# Antibody replacements at an acylphosphatase interface

The target is an acylphosphatase from the Terrabacteria group: MKRYYGIVSGRVQGVGFRYFCQYNALRLDLTGSVKNLSNGNVEFYIQGDESKILIFLDRIQRGDGRFIQVEDYQIKEMDPVLNEKGFGYY

The starting antibody Fv, numbered sequentially along each chain, is: VH: EVQLVQSGAEVKKPGASVKVSCKASGYNILYHFIHWVRQAPGQGLEWIGGIYPKGDYPFYRRKFQGRVTMTADTSTSTVYMELSSLRSEDTAVYYCARGEDEDTDYLLYWGQGTLVTVSS VL: DVQVTQSPSSLSASVGDRVTITCRSSQSLLVPNGKNRLSWYLHKPGKAPQLLIYEASNRASGVPDRFSGSGSGTDFTLTISSLQPEDFATYYCQQDWDVLLTFGQGTKVEIK

Computed backbone of the complex, before any changes:
């Protein structure tokens, strides 16, 4: 059980990025959340099995090959939270 | 003004499929999640799934996984829900619905509903 | 899955009565920005559902002020302060914690 915080920049707002995150997280049985920031960046939390988190992070940085273009990202490991379910957005 | 206009009523036999359309106007469908909700006779509202048209990201309730497909055609501003292997308990009014804005899923805008009847 | 459960399943009331309906969630619907991801709908046969309350306590545009929502976290309430003839309908709560929505089973408000 691992948890990561991330910030992503690029063409990541108004292009379905938060739904892309939710889509992949739910299919990988990961929990967390995603939020559009006022500066145009997106922040996220992702928690679950580390091998599935690595798949998620790889998909995130690659984008969807259509509208989403991640130009930069930063991630930081943090302590897991108990009893988190689903993948929310704010 | 935002409008969601659905296709007409359908009568199907068990085992068939139905494809319901939801044509949107008054906004750009690319940027708004479209949900599908049904109500069977004597039952409450039941969420089936939804789709975010930009990027084609469908989400389905586990109960419907494997029987439902949701798609979007941005050139016609239309979202579709196809339900296969129909059973009598799938008889219901099917609604498409949209949140107030891009980041909300409390459902402000609703289609008029499509009655699907599954009978032998 | 996040579940929401309503009480009562039905009630009988007269015009002018105060009506209270409760909704309980299987997990907290309070998100870090302080909002509660809970909404209320009115539904009449032959019509699409109508949004009444969003984010637990905000009335949707055009909804009369006799409708109010309250609560936070897991416990929520819809109150109709003085029931009107047009308010006899079925009411639903709904969570939107994520895009996998769930509705309560409904509360039918019937004329006494």
């Amino acid at each position: 059980m691992k948890r990561y915080y991330g910030i992503v920049s690029g063409r990541v707002q108004g292009v379905g990025f938060r739904y892309f995150c939710q889509y992949n997280a739910l299919r990988l049985d990961l929990t967390g959340s995603v939020k559009n920031l006022s500066n145009g960046n997106v922040e996220f939390y992702i928690q679950g099995d580390e091998s599935k988190i690595l798949i998620f992070l790889d998909r995130i940085q690659r984008g969807d090959g259509r509208f989403i273009q991640v130009e930069d990202y930063q991630i930081k490991e943090m302590d897991p939270v108990l009893n988190e379910k689903g993948f929310g957005y704010y | 003004e935002v409008q969601l206009v659905q296709s007409g009523a359908e009568v199907k036999k068990p085992g068939a499929s139905v494809k319901v359309s939801c044509k949107a106007s008054g906004y750009n469908i690319l940027y708004h999640f479209i949900h599908w909700v049904r109500q069977a006779p004597g039952q409450g509202l039941e969420w089936i799934g939804g789709i975010y048209p930009k990027g084609d990201y469908p989400f389905y309730r586990r109960k419907f996984q494997g029987r439902v497909t949701m798609t979007a055609d941005t050139s016609t501003s239309t979202v579709y829900m196809e339900l296969s292997s129909l059973r009598s308990e799938d008889t219901a009014v099917y609604y498409c619905a949209r949140g107030e804005d891009e980041d909300t899923d409390y459902l402000l805008y609703w289609g008029q509903g499509t009655l699907v009847t599954v009978s032998s | 899955d996040v579940q929401v459960t309503q009480s009562p399943s039905s009630l009988s009331a007269s015009v002018g009565d105060r009506v209270t309906i409760t909704c309980r969630s299987s997990q907290s619907l309070l998100v870090p920005n302080g909002k509660n991801r809970l909404s209320w709908y009115l539904h009449k046969p032959g019509k699409a559902p109508q949004l009444l309350i969003y984010e637990a306590s905000n009335r949707a545009s055009g909804v009369p002020d006799r409708f109010s929502g309250s609560g936070s976290g897991t416990d929520f309430t819809l109150t109709i302060s003085s029931l009107q003839p047009e308010d006899f309908a079925t009411y639903y709560c709904q969570q939107d914690w994520d895009v996998l929505l769930t509705f309560g089973q409904g509360t039918k408000v019937e004329i006494k």

All structures and binding outcomes here come from computation, not experiment.

## CDR-H2 and CDR-L1

The first candidate, H:Pro58→Lys + L:Pro32→Ser, is predicted to be deleterious (H: and L: mark the antibody's heavy and light chains; target residues have no prefix). The prolines rest against Tyr23 and Tyr90, respectively. Polar side chains may suit those rings less well, but the candidate cannot be placed reliably enough to tell.

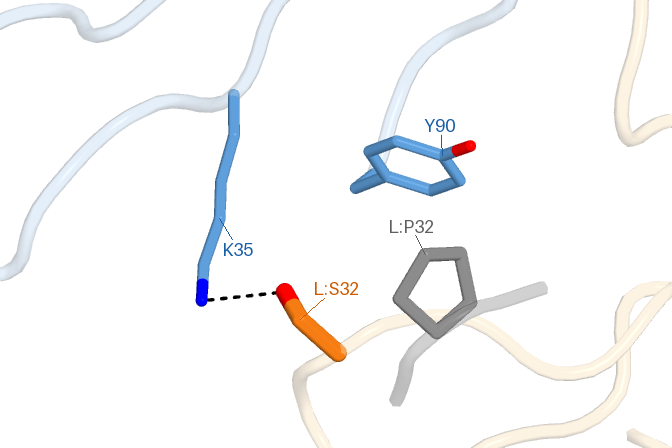
L:Pro32→Ser beside Lys35 and Tyr90, with the old side chain gray, the new one orange and target residues blue. Each close-up shows one of several predicted models, with close polar atoms joined by dashes; only those that persist from model to model count as bonds in the text.

With H:Lys54→Leu + H:Asp105→Leu + L:Asn33→Asp, the modelled interaction gets much stronger, and this becomes the parent sequence for further replacements. H:Leu54 gives up a hydrogen bond to the Gly14 backbone but still covers Val15 and Phe67, now without a positive charge near Arg11. H:Leu105 trades a hydrogen bond to Tyr89 for packing, while L:Asp33 makes no lasting contact. Nearby, H:Glu102 loses its bond to Tyr19, but L:Trp97 gains one to Tyr89 and L:Asp98 one to Gln22. Less repulsion and more hydrophobic burial plausibly both contribute.

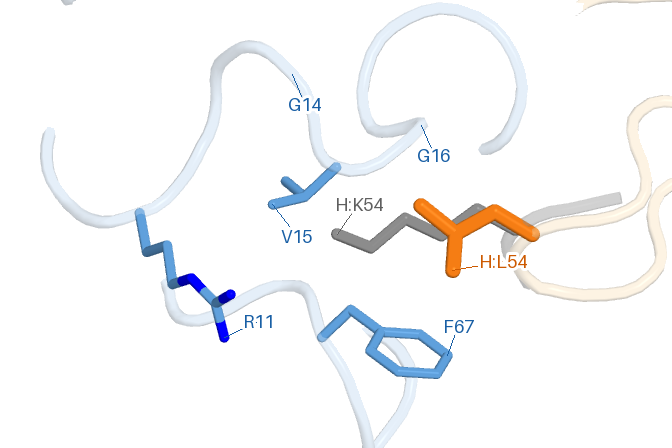
H:Lys54→Leu near Arg11, Gly14, Val15 and Phe67.

H:Pro58→Ile + L:Gln27→Thr is predicted to be beneficial, and both replacements are kept. The contacts do not explain why: isoleucine only grazes Tyr23 and Arg27, where proline packed against Tyr23, and threonine drops a hydrogen bond to the Lys85 backbone.

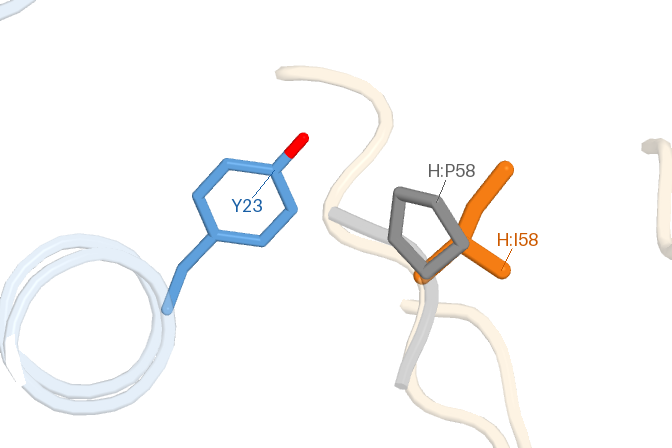
H:Pro58→Ile beside Tyr23.

## Around the Tyr19 helix

Predicted binding is much weaker for H:Tyr52→Phe + L:Val99→Ile. Phenylalanine still lies against Gly16 and Tyr19, while isoleucine keeps Tyr19 and Gln22 but loses Tyr89. The missing hydroxyl or a poorer fit of the larger aliphatic group could be responsible.

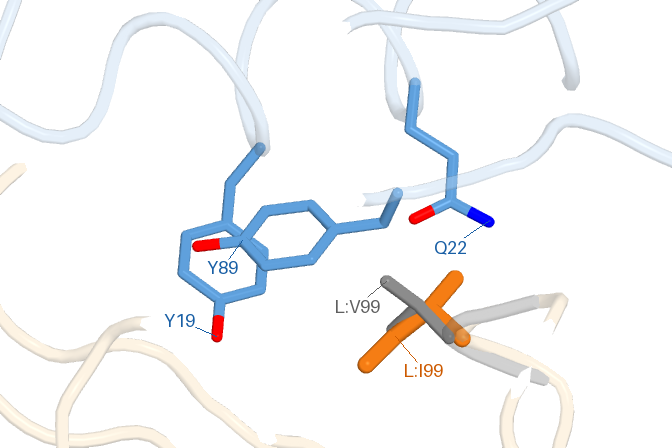
L:Val99→Ile among Tyr19, Gln22 and Tyr89.

H:Tyr57→Leu + L:Trp97→Ser weakens the modelled interaction sharply. Leucine still meets Tyr19, Phe20 and Tyr23 but cannot hydrogen-bond to Asp64. Serine gives up tryptophan's broad contact with Gly86, Phe87, Gly88 and Tyr90, along with the backbone bond to Tyr89, and neighbouring L:Asp98 loses its bonds to Gln22 and Phe87. Both chains appear to loosen.

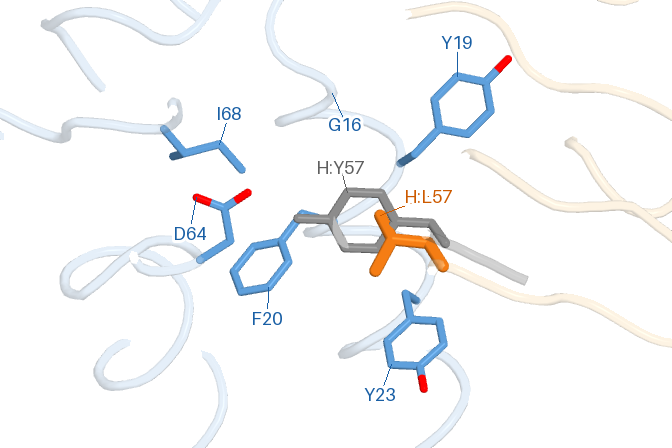
H:Tyr57→Leu with Tyr19, Phe20, Tyr23 and Asp64.

The pair H:Tyr52→Ile + H:Phe59→Val is predicted to be strongly deleterious. In the parent sequence, these rings together cover Gly16, Tyr19, Gln22 and Tyr23. Smaller, branched side chains probably cannot span that surface, though the candidate's placement is too uncertain to confirm it.

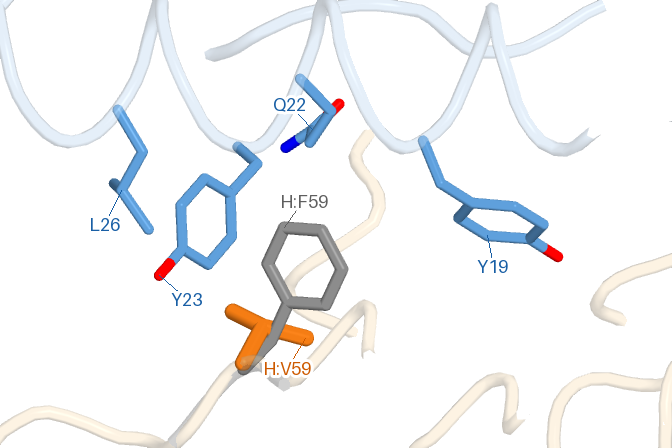
H:Phe59→Val, overlaid on the parent pose, with Tyr19, Gln22, Tyr23 and Leu26.

For H:Asn28→Thr + H:Tyr52→Phe + L:Val31→Thr, predicted binding is weaker. Neither residue at H:28 engages the target, H:Phe52 retains its packing, and L:Thr31 still meets Tyr90, although L:Trp97 no longer does. A more polar neighbour may suit Tyr90 less well, and the loss of the H:Tyr52 hydroxyl is again a suspect.

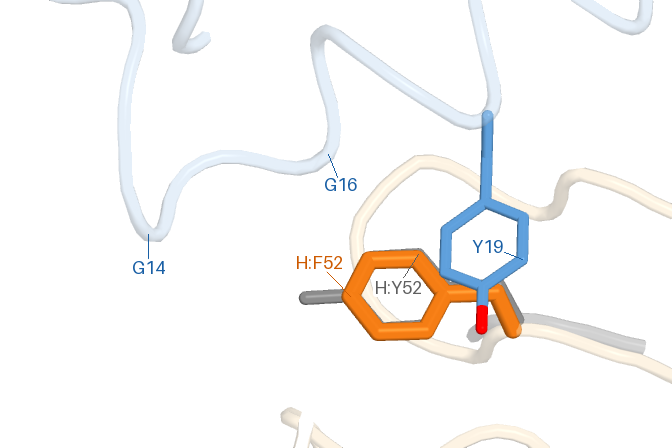
H:Tyr52→Phe beside Gly14, Gly16 and Tyr19.

The modelled interaction gets much weaker with H:Tyr57→Gln + H:Leu105→Ser. The original side chains lie on the helix aromatics and Tyr89, respectively. Smaller polar groups would be expected to bury these rings poorly, but no dependable structure emerges to show the new contacts.

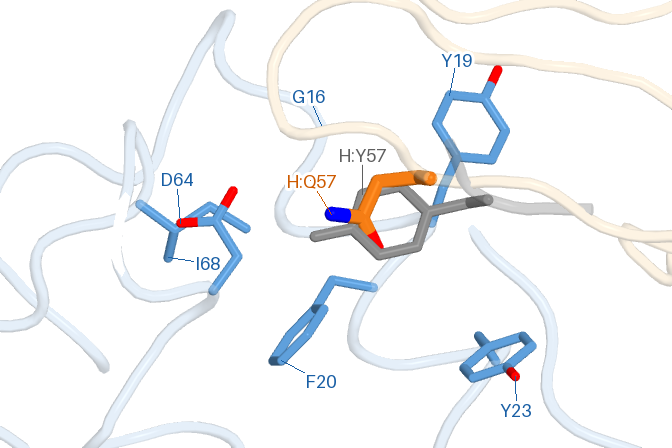
H:Tyr57→Gln near Tyr19, Phe20, Tyr23 and Asp64.

## The Tyr89 strand and its helical neighbours

H:Gly99→Gln + L:Arg37→Lys makes predicted binding stronger, and both join the parent sequence. Glutamine reaches from a position with no side chain to hydrogen-bond with Tyr19. Lysine only brushes the strand, giving up arginine's bond to the Tyr89 backbone and its contact with Tyr90. The new bond is an appealing explanation, although neither replacement is tested alone.

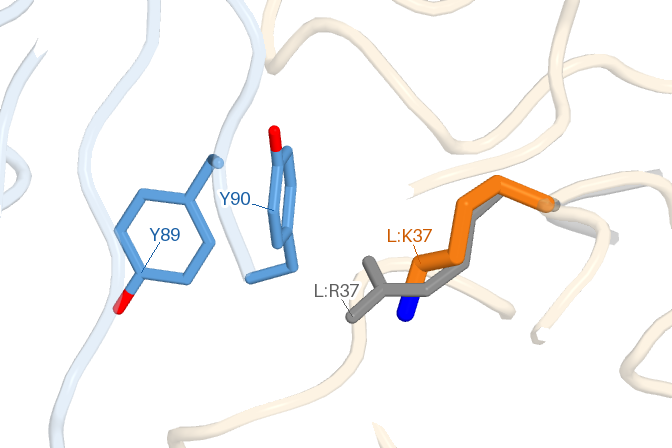
L:Arg37→Lys beside Tyr89 and Tyr90.

H:Leu54→Ser + L:Trp97→Ser is predicted to be deleterious. H:Ser54 no longer covers Val15 and Phe67, and L:Ser97 keeps the backbone bond to Tyr89 but none of tryptophan's packing. H:Glu102 gains a salt bridge to Arg18, which apparently cannot make up for the lost nonpolar surface.

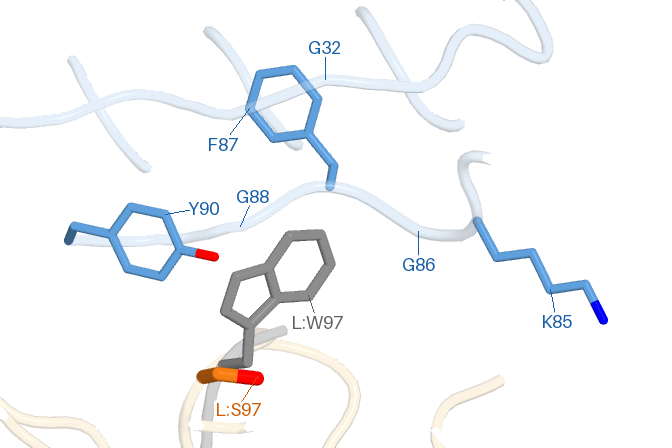
L:Trp97→Ser with Gly86, Phe87, Gly88 and Tyr90.

With H:Phe33→Ala + H:Asp103→Asn, the modelled interaction gets weaker. Alanine scarcely reaches Tyr19, against which the phenyl ring sat, and neutral asparagine reduces the Arg18 salt bridge to a hydrogen bond. Either loss could matter, despite new light-chain contacts at Asn83 and Lys85.

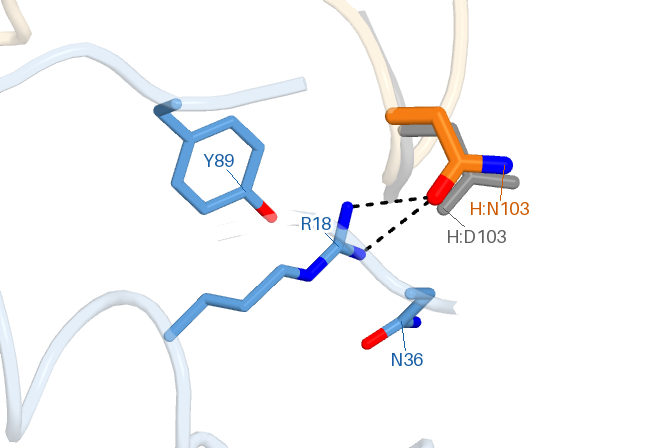
H:Asp103→Asn near Arg18, Asn36 and Tyr89.

H:Phe33→Leu + H:Tyr57→Trp + L:Lys37→Arg is predicted to be roughly neutral, so the parent sequence stays. Leucine maintains contact with Tyr19. Tryptophan loses the Asp64 hydrogen bond but spreads onto Gly16 and Ile68, and arginine recovers its Tyr89 and Tyr90 contacts. Gains and losses may cancel, or each may simply be small.

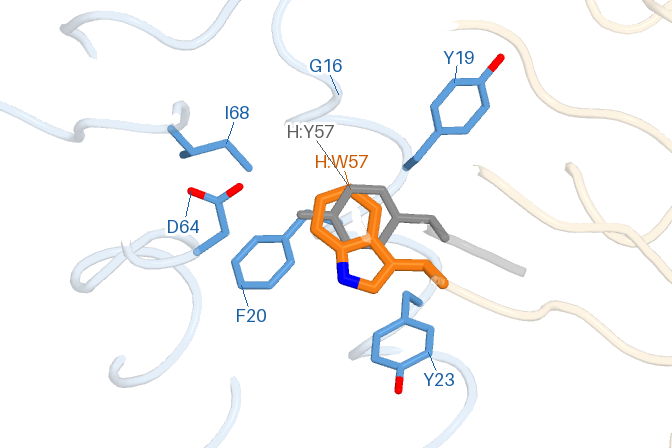
H:Tyr57→Trp among Gly16, Tyr19, Phe20, Tyr23, Asp64 and Ile68.

Predicted binding is far weaker with H:Tyr52→Pro + H:Glu102→His. Proline removes the ring lying on Gly16 and Tyr19 and may distort CDR-H2. H:Glu102 bonds to Arg18 and Tyr89 through its backbone, which histidine could in principle preserve, but the model settles on no trustworthy arrangement.

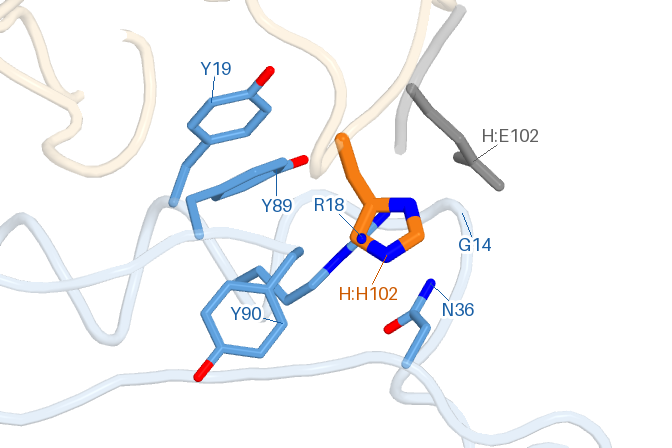
H:Glu102→His, overlaid on the parent pose, with Arg18, Tyr19 and Tyr89.

L:Trp97→Gln + L:Leu100→Thr weakens the modelled interaction. Glutamine retains the Tyr89 backbone bond and contact with Tyr90 but leaves Gly86 through Gly88 uncovered, while threonine hardly reaches leucine's partner, Leu26. CDR-L3 seems to need side-chain bulk as well as backbone pairing.

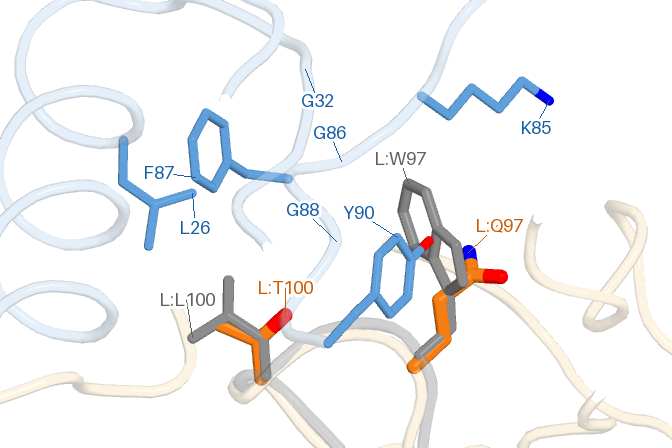
L:Trp97→Gln + L:Leu100→Thr with Leu26, Gly86, Phe87, Gly88 and Tyr90.

## Between the helix and the Asp64 loop

H:Tyr57→Leu + H:Leu105→Trp is predicted to be strongly deleterious. Leucine again forfeits the Asp64 bond. Tryptophan keeps Tyr89 and adds Tyr19, but H:Phe59 and L:Val99 both lose Tyr19, and L:Asp98 loses its bond to Gln22. The larger ring may gain its contact at other residues' expense.

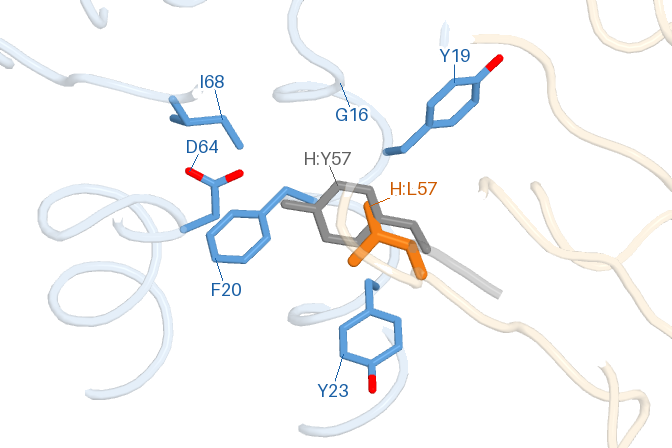
H:Tyr57→Leu beside Tyr19, Phe20, Tyr23 and Asp64.

For H:Tyr57→Trp + H:Asp103→Glu + L:Val99→Leu, predicted binding is weaker. Tryptophan touches Asp64 without hydrogen-bonding to it, and glutamate keeps the Arg18 salt bridge while adding a bond to Asn36. L:Leu99 loses Tyr89, just as isoleucine did, which suggests that valine better fits the space between helix and strand.

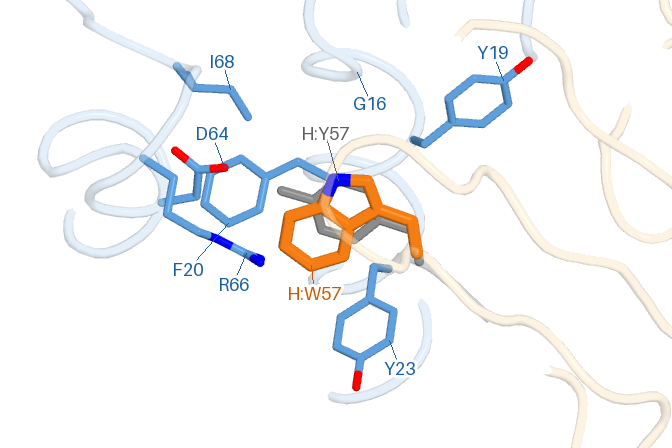
H:Tyr57→Trp with Tyr19, Phe20, Tyr23, Asp64 and Arg66.

The modelled interaction gets weaker with H:Gly55→Gln + L:Val31→Asn. Glutamine bonds to Asp64 and the Val15 backbone and leans on Phe67, but glycine's backbone bond to Arg66 disappears, as does the bond from H:Tyr57 to Asp64. The new side chain may be competing for an existing partner. L:Asn31 stays against Tyr90, again putting a polar group by that ring.

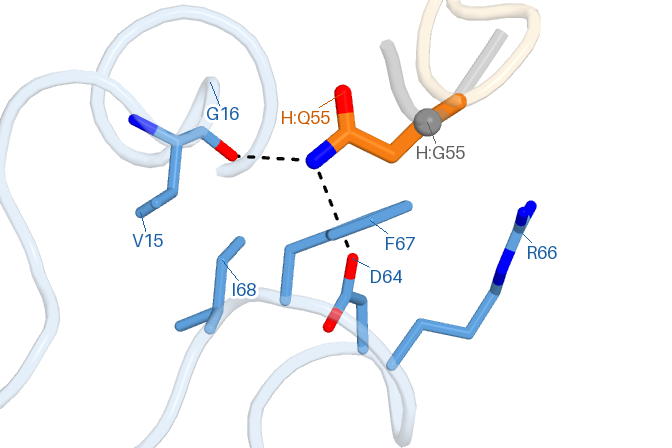
H:Gly55→Gln among Val15, Asp64, Arg66 and Phe67.

H:Leu54→Val + H:Tyr57→Phe + H:Asp103→Thr makes predicted binding much weaker. Valine keeps Phe67 but falls short of Val15. Phenylalanine picks up Gly16 and Ile68 while losing Tyr23 and the Asp64 bond, and threonine cannot form the Arg18 salt bridge. The cost may be shared among all three.

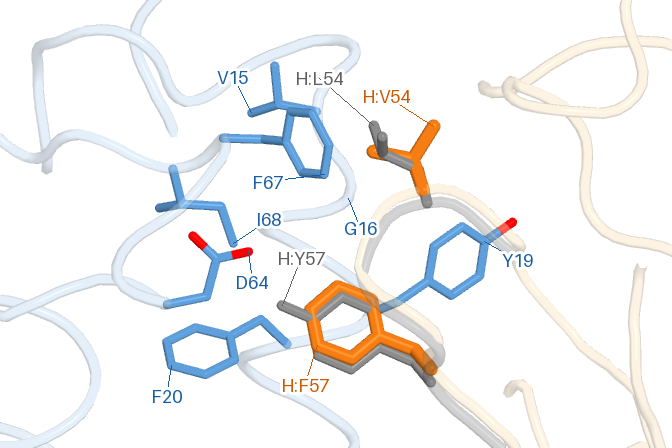
H:Leu54→Val + H:Tyr57→Phe with Val15, Tyr19, Phe20, Asp64 and Phe67.

## The whole interface

The best design carries H:Lys54→Leu + H:Pro58→Ile + H:Gly99→Gln + H:Asp105→Leu + L:Gln27→Thr + L:Asn33→Asp + L:Arg37→Lys. Its interface is modelled with confidence, and its predicted binding is much stronger than the starting antibody's.

Its sequence is: VH: EVQLVQSGAEVKKPGASVKVSCKASGYNILYHFIHWVRQAPGQGLEWIGGIYPLGDYIFYRRKFQGRVTMTADTSTSTVYMELSSLRSEDTAVYYCARQEDEDTLYLLYWGQGTLVTVSS VL: DVQVTQSPSSLSASVGDRVTITCRSSTSLLVPDGKNKLSWYLHKPGKAPQLLIYEASNRASGVPDRFSGSGSGTDFTLTISSLQPEDFATYYCQQDWDVLLTFGQGTKVEIK

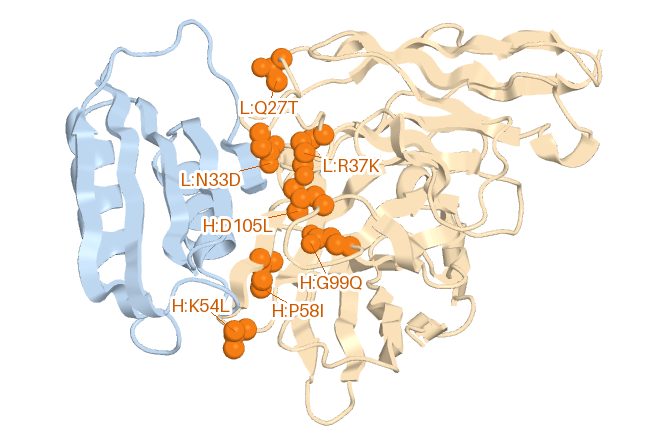
The final complex, with the target pale blue, the binder pale orange and side chains that differ from the start as orange spheres.

Because replacements always come in groups, preferences at single positions remain inferences. Along the Tyr19 helix, the predictions favor aromatic cover from H:Tyr52, H:Tyr57 and H:Phe59, with a sizeable hydrophobe at H:33. Tyrosine at H:57 both packs and bonds to Asp64; of the alternatives tried, only tryptophan appears in a candidate that holds level. Leucine suits H:54, against Val15 and Phe67, and H:105, against Tyr89. The favored polar partners are H:Gln99 for Tyr19 and an acidic H:Asp103 for Arg18.

On the light chain, the predictions favor the broad ring of L:Trp97 along Gly86 to Tyr90, a compact L:Val99, L:Leu100 against Leu26, and nonpolar L:Val31 and L:Pro32 beside Tyr90. Across both chains, they argue against positive charge near Arg11, small or polar substitutes for the packing residues, and extra bulk that makes new contacts by displacing existing ones.